Researcher: The target is an HxlR-family DNA-binding transcriptional regulator from Actinomycetes, possibly a single domain of it: MTRQALERLAAKWRVLLIYSLLAGPRRPAELRRRVPGITQKMLTETLRGMEADGLVERRVLKQAAPQHVEYELTALGLTLEEPLAAICKWASVNH

The starting binder is a nanobody, numbered sequentially along its chain: QVQLQESGGGLVQAGGSLRLSCAASGNTSSIYRMGWYRQAPGKEREFVAAISRYGITDYADSVKGRFTISRDNAKNTVYLQMNSLKPEDTAVYYCASNSREYWGQGTQVTVSS

Folding the sequences together gives this model.
Amino acid sequence: MTRQALERLAAKWRVLLIYSLLAGPRRPAELRRRVPGITQKMLTETLRGMEADGLVERRVLKQAAPQHVEYELTALGLTLEEPLAAICKWASVNH
Amino acid sequence: QVQLQESGGGLVQAGGSLRLSCAASGNTSSIYRMGWYRQAPGKEREFVAAISRYGITDYADSVKGRFTISRDNAKNTVYLQMNSLKPEDTAVYYCASNSREYWGQGTQVTVSS
Repeated sequence: MTRQALERLAAKWRVLLIYSLLAGPRRPAELRRRVPGITQKMLTETLRGMEADGLVERRVLKQAAPQHVEYELTALGLTLEEPLAAICKWASVNH
Repeated sequence: QVQLQESGGGLVQAGGSLRLSCAASGNTSSIYRMGWYRQAPGKEREFVAAISRYGITDYADSVKGRFTISRDNAKNTVYLQMNSLKPEDTAVYYCASNSREYWGQGTQVTVSS
């Protein structure tokens, strides 16, 4: 549904996190640095929602403590690159 | 639907260079990102570098400044130029499309001291 897709995309933190993941996987600390103003709670909640929607995958890269965790866009998540690029281009021309 | 074929691996001395290639075939219009991952014995497969269809690149911290990913759109091929190689770069290097959706069979890179 177009309205539901727009509501999912319009969530402030989701857009910024998708954009931060377009080029490759990121650790949570790196995502937090790339998205100024996001709290750890907002980051965790947003990533959980994106994972539930099939947009990202969470991977544990080391079994030993401390765990080495990263997030990466799925193939479905990567399909959002084109819509987001169009929005960002529009924003840059108009402010 | 996508087939990936790596080439260019081999044995090289520390400080040396290698260039890996990955050619994609099949439904290549569905590829949004191509990249390289590597797996050393006893370790998990880790991200190395990727390039989007729009030319946006990313690198793992451990290879920044030493490795360069590029693509030839006409040939549906990506390249990984690996300079200043270290023994810790020794691994099987896998080409992948759309993050981890499709994989090549891998090419061995061995860096001797």

Modeller: Every structure and binding effect here is a prediction, and none is an experimental finding.

Researcher: Does Y54K, in CDR2, loosen the binder's hold on the target?

Modeller: No, the predicted hold becomes firmer. Tyr54 lies against the target's Glu81 and hydrogen-bonds to Glu82, whereas lysine only grazes Glu81. A positive charge might suit this acidic stretch of helix, but the contacts don't explain the gain. Y54K is carried forward.

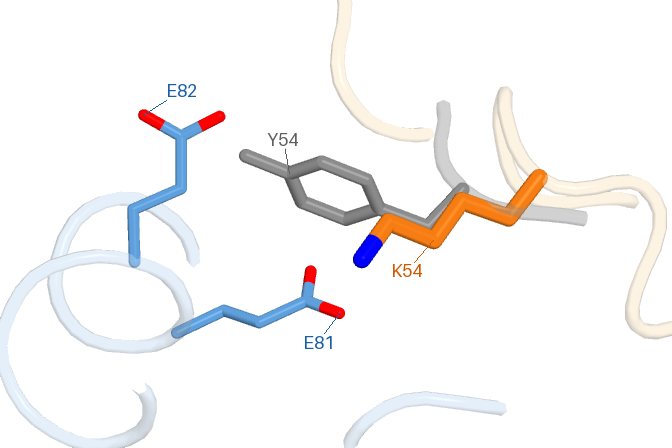
Y54K beside the target's Glu81 and Glu82, with the old side chain gray, the new one orange and target residues blue. Here and below, any dashes link polar atoms that lie close in one sampled model; the text follows the consensus of the predictions, so the two can differ.

Researcher: Does D58R+E101R improve complementarity at the interface?

Modeller: No, predicted binding worsens. In CDR2, Asp58 forms a salt bridge with the target's Arg26. Arginine reaches the target's Glu30 and Pro25 backbone instead, but puts like charges together at Arg26. In CDR3, Arg101 loses the glutamate's contact with the target's Ala75. The pose shifts, and the binder's Tyr37 lets go of the target's Glu72. Either mutation could be responsible, and neither is kept.

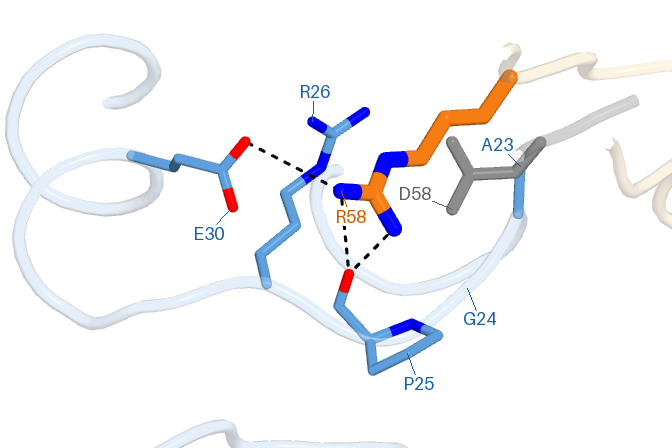
D58R with the target's Ala23, Pro25, Arg26 and Glu30.

Researcher: If R100Q goes into the binder, is the complex more or less stable?

Modeller: Far less stable, by prediction. Arg100 in CDR3 rests against the target's Arg59, despite their like charges, and forms a salt bridge with Glu72 on a target strand. The variant has no reliable pose to inspect, but neutral glutamine cannot make that bridge, which is a plausible cause. Arg100 stays.

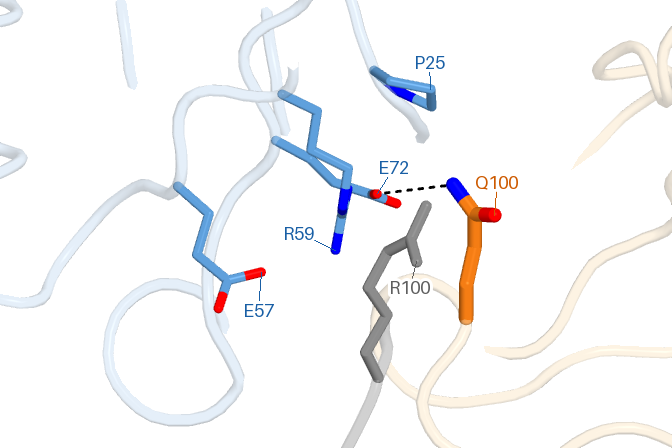
R100Q near the target's Arg59 and Glu72.

Researcher: Does Y32H+R33F, in CDR1, disrupt association with the target?

Modeller: Yes, predicted association suffers severely, and the binder's placement becomes uncertain. Tyr32 normally covers the target's Leu78 and Thr79. Arg33 hydrogen-bonds to the target backbone at Leu22 and Ala23 and pairs with Glu72. A phenylalanine ring can do neither of those jobs, though this step cannot separate its effect from the histidine's. Both are dropped.

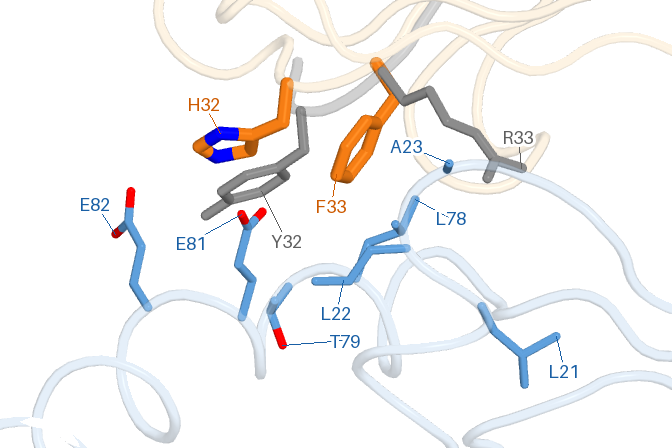
Y32H+R33F laid onto the earlier design's pose, with the target's Leu22, Ala23, Leu78 and Thr79.

Researcher: Is S52T an upgrade?

Modeller: Yes, a predicted upgrade. In the best design so far, Ser52 in CDR2 has no lasting contact with the target. Threonine sits against the target's Ala23, so its extra methyl group probably fills a little space there. In the binder's framework, Glu44 also picks up the target's Gln63 and Phe47 meets Gly24, although Arg33 loses its bond to the Ala23 backbone. S52T joins Y54K.

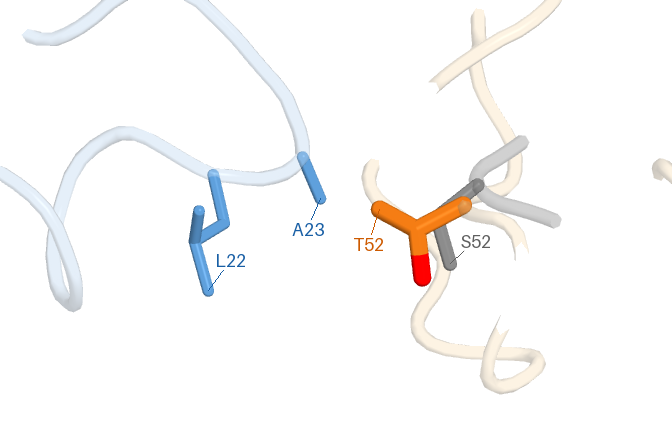
S52T next to the target's Leu22 and Ala23.

Researcher: Is T52I predicted to strengthen or weaken binding?

Modeller: Neither; predicted binding stays about the same. The larger, more hydrophobic isoleucine touches the target's Leu22 as well as Ala23. Elsewhere, the binder's Ser99 gains a hydrogen bond to the target's Glu72, while Glu44 leaves the target's Gln63 and Asn98 leaves its Leu78. The gains and losses may cancel. Thr52 stays.

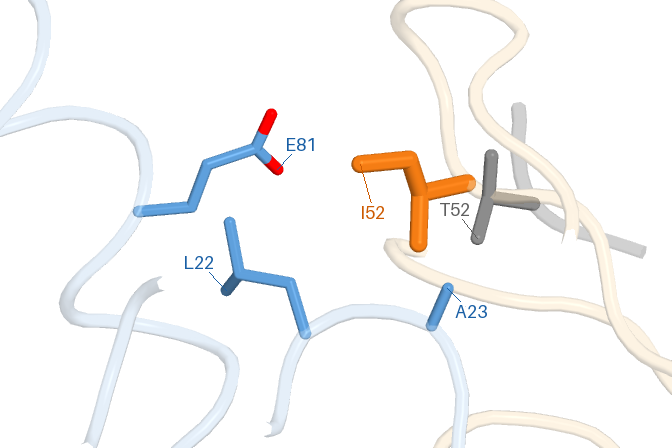
T52I with the target's Leu22, Ala23 and Glu81.

Researcher: Does Y32H+S99M reduce how well the binder holds on?

Modeller: Yes, the modelled hold is reduced. His32 keeps the tyrosine's contact with the target's Thr79 and adds Leu78. Ser99 in CDR3 nestles against the target's Glu72 and bonds to the Leu73 backbone, whereas methionine lies on Thr74. The pose moves, and the binder's Tyr37 loses Glu72. Methionine may be too bulky here, but its effect isn't isolated. The pair is set aside.

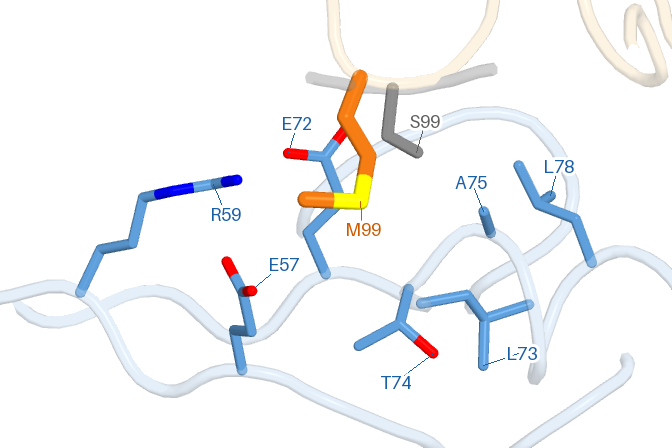
S99M among the target's Glu72, Leu73 and Thr74.

Researcher: Does R100W make the interface more complementary?

Modeller: No, computed binding worsens sharply. Tryptophan hardly reaches the target's Arg59 and has no salt bridge to Glu72, and the binder's Tyr37 no longer lies against that glutamate. Together with the glutamine result, this suggests that neither polarity nor bulk replaces the arginine's charged tip. Arg100 is retained.

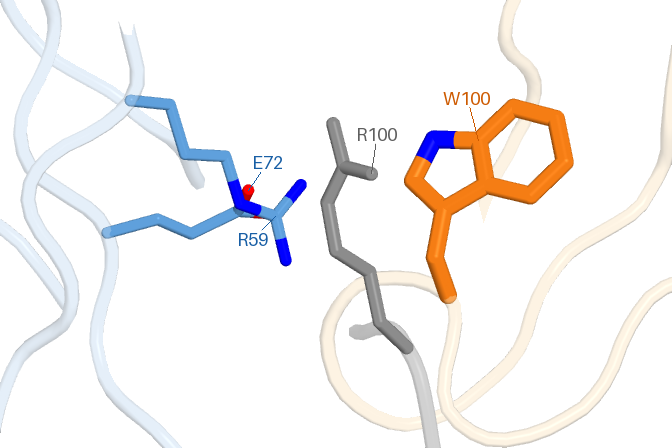
R100W beside the target's Arg59 and Glu72.

Researcher: Would the complex be more or less stable with R33Y?

Modeller: It is expected to be much less stable, and no dependable pose emerges. This time position 33 changes alone. Arginine links the target's Leu22 backbone to Glu72 while resting on Ala23. Tyrosine can donate a hydrogen bond, but it is rigid and uncharged, so it probably cannot join those sites. Arg33 stays.

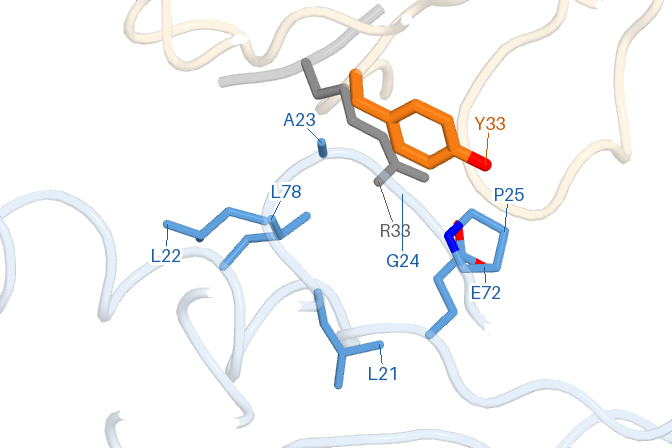
R33Y with the target's Leu22, Ala23 and Glu72.

Researcher: Does T52G+D58N interfere with association?

Modeller: Yes, association is badly disrupted in the prediction. Glycine has no side chain to replace the threonine's contact with the target's Ala23. Asn58 still touches Ala23 and bonds to the target's Pro25 backbone, but lacks the charge for a salt bridge with Arg26. The binder's Glu44 also loses the target's Gln63. The damage can't be divided between the mutations, and both are discarded.

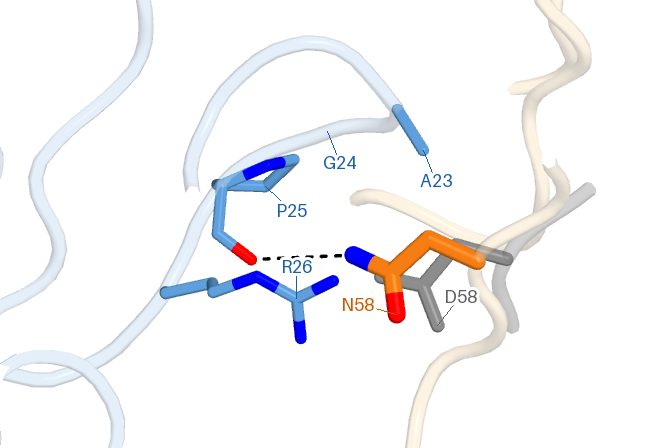
D58N near the target's Ala23, Pro25 and Arg26.

Researcher: Is R100D+E101V an upgrade?

Modeller: No, a large predicted downgrade. Asp100 turns the like-charge contact with the target's Arg59 into a salt bridge, which looks attractive. However, it gives up the bridge to Glu72 and sits near the target's negative Glu57. Val101 only brushes the target's Ala75, where glutamate rested. With acidic neighbours around Arg59, matching that one charge may be a poor trade, though valine could share the blame. Neither is kept.

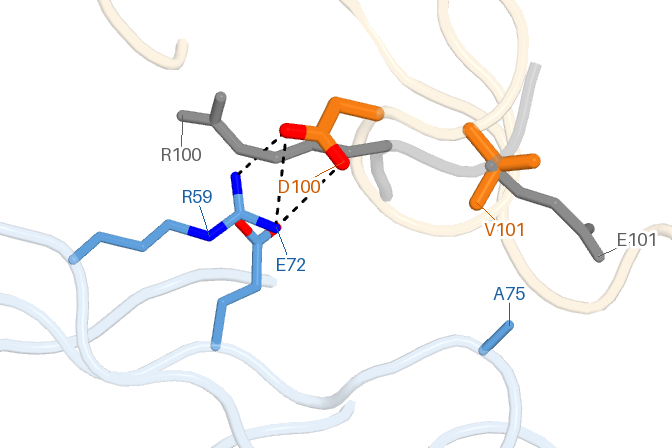
R100D+E101V with the target's Arg59, Glu72 and Ala75.

Researcher: Does R33H+N98L strengthen or weaken predicted binding?

Modeller: It is predicted to weaken it greatly, leaving no trustworthy pose. Histidine is shorter than arginine and mostly neutral, so it is unlikely to maintain the bridge to the target's Glu72. Asn98 in CDR3 touches the target's Ala75 and Leu78, where leucine would seem reasonable, but it can't be judged alongside the loss of Arg33. The best design so far stands.

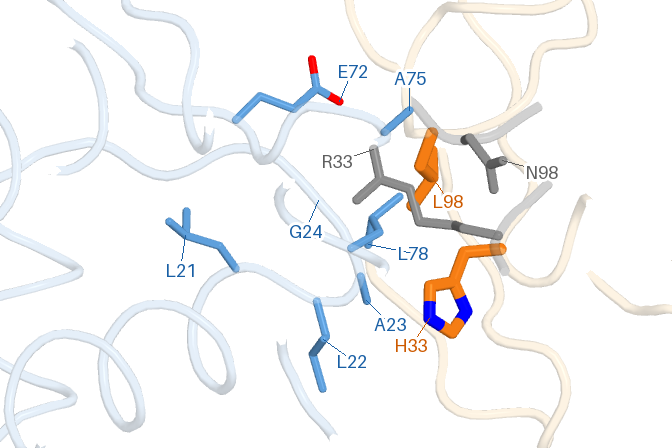
R33H+N98L laid onto the earlier design's pose, with the target's Leu22, Ala23, Glu72, Ala75 and Leu78.

Researcher: Does T57I+S99A loosen the hold on the target?

Modeller: No, the computed hold becomes firmer. Position 57 in CDR2 just skims the target's Ala23 with either side chain. Ala99 stays against the target's Glu72 but lacks serine's bond to the Leu73 backbone, so that bond appears dispensable. Contact with the target's Leu78 passes from the binder's Asn98 to Arg33, while Thr52 gains the target's Leu22 and Glu44 bonds to its Lys62 backbone. The binder may be settling in better, though neither mutation can be credited alone. Both are carried forward.

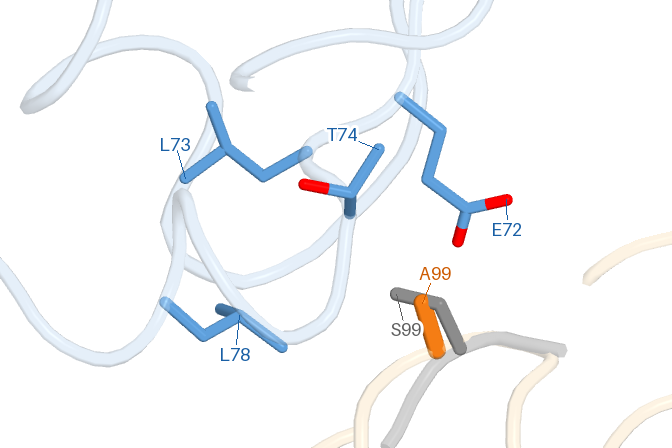
S99A beside the target's Glu72, Leu73 and Thr74.

Researcher: Does R33E improve complementarity?

Modeller: No, predicted binding is far worse, and the pose can't be assigned with confidence. Glutamate would put a negative charge near the target's Glu72, replacing attraction with repulsion, and cannot ordinarily donate a hydrogen bond to the Leu22 backbone. The arginine, which also rests on the target's Ala23 and Leu78, is kept.

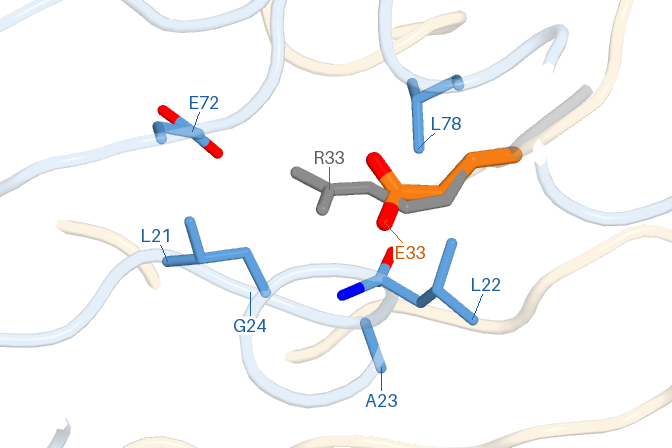
R33E laid onto the earlier design's pose, with the target's Leu22, Ala23, Glu72 and Leu78.

Researcher: With Y32M+A99T, is the complex more or less stable?

Modeller: Much less stable in the model. Methionine covers the target's Leu78 and Thr79 as tyrosine does. Thr99 contacts the target's Thr74 instead of Glu72, and the binder's Tyr37 loses its hydrogen bond to Glu72, echoing the variant with Met99. A new salt bridge from Lys54 to the target's Glu82 doesn't compensate. Position 99 may have little room, but both larger residues come with a change at 32. The pair is dropped.

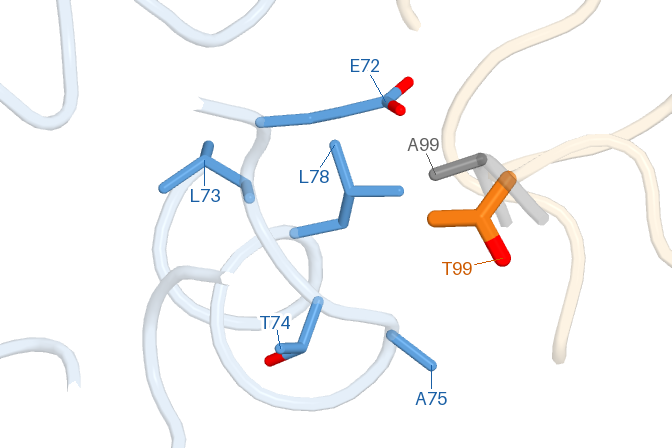
A99T among the target's Glu72, Leu73 and Thr74.

Researcher: Does D58E+R100K disrupt association?

Modeller: Yes, predicted association is heavily disrupted, with no convincing pose. Both charges are preserved, but glutamate is longer than aspartate, and lysine lacks arginine's flat, branched tip. The salt bridges to the target's Arg26 and Glu72 may need a particular geometry, although one mutation alone could cause the loss. Asp58 and Arg100 remain.

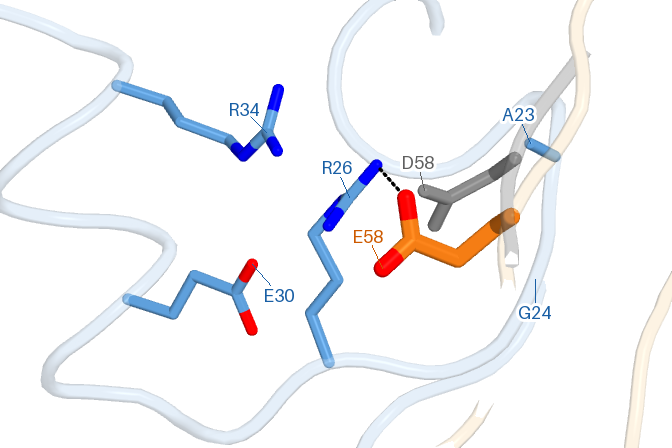
D58E near the target's Ala23, Arg26 and Glu30.

Researcher: Is R33Y an upgrade now that the design includes Ile57 and Ala99?

Modeller: No, it is again a steep predicted downgrade with an unresolved pose. Those mutations don't seem to ease the dependence on Arg33 and its links to the target's Leu22 backbone and Glu72. The arginine stays.

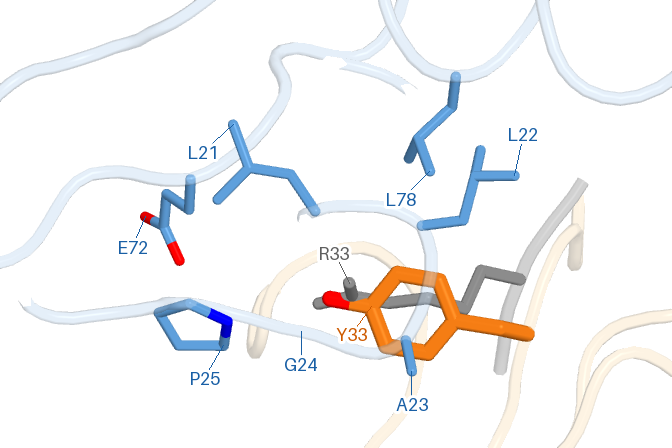
R33Y with the target's Leu22, Ala23, Glu72 and Leu78.

Researcher: Is M34I+K54L predicted to strengthen or weaken binding?

Modeller: Neither; the prediction hardly moves. Position 34 in CDR1 has no persistent target contact with either residue. Lys54 by now lies along the target's Glu81, Glu82 and Ala85, and its backbone hydrogen-bonds to Glu81. Leucine preserves all of this except the Ala85 contact, suggesting that a positive charge isn't essential here. The pair isn't adopted.

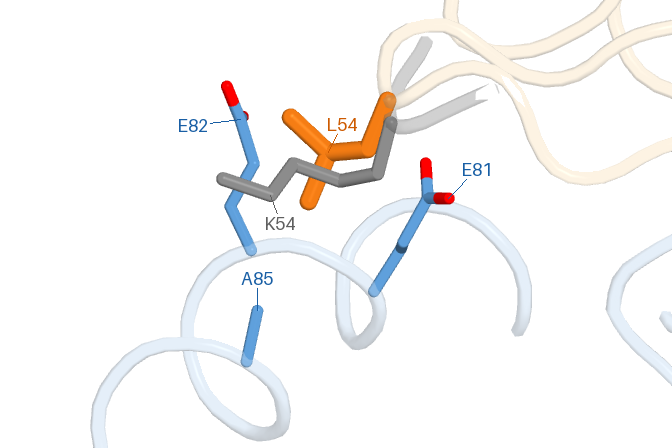
K54L with the target's Glu81, Glu82 and Ala85.

Researcher: Which design is best overall?

Modeller: The one with S52T+Y54K+T57I+S99A, which has a confidently modelled interface and is predicted to bind far better than the start: QVQLQESGGGLVQAGGSLRLSCAASGNTSSIYRMGWYRQAPGKEREFVAAITRKGIIDYADSVKGRFTISRDNAKNTVYLQMNSLKPEDTAVYYCASNAREYWGQGTQVTVSS

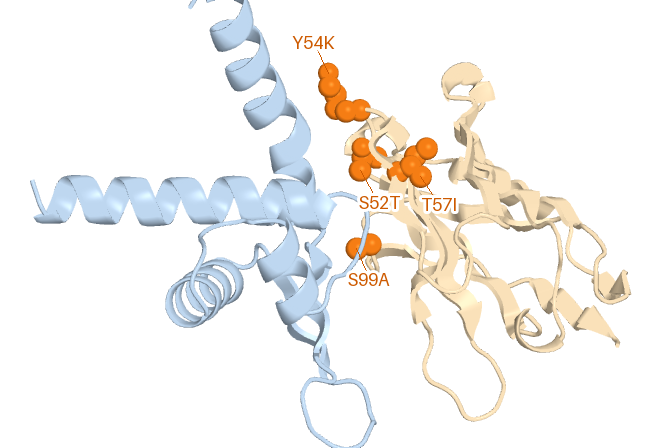
The final complex, with the target pale blue, the binder pale orange and side chains that differ from the start as orange spheres.

Researcher: What does this target want from a binder?

Modeller: The predictions favor building around the target's Glu72, with salt bridges from the binder's Arg33 and Arg100 and a hydrogen bond from Tyr37. Every variant that replaces either arginine fares far worse, including single mutations at each position.

Along the target's Leu22 to Arg26 stretch, they favor threonine or isoleucine at binder position 52, with Phe47 against Gly24 and Pro25, and Asp58 paired with Arg26. On the target's helical face, Tyr32 covers Leu78 and Thr79, Asn98 and Glu101 touch Ala75, Thr52 bonds to Glu81, and Arg53 pairs with Glu82. Position 54 does better with lysine than tyrosine and appears to tolerate leucine.

Paired mutations give weaker evidence, but they favor keeping Asp58 and a small residue at 99, with Ala99 doing best alongside Ile57. The things to avoid are neutral or acidic replacements for Arg33 and Arg100, extra bulk at 99, and assuming that a swap is safe because it preserves charge.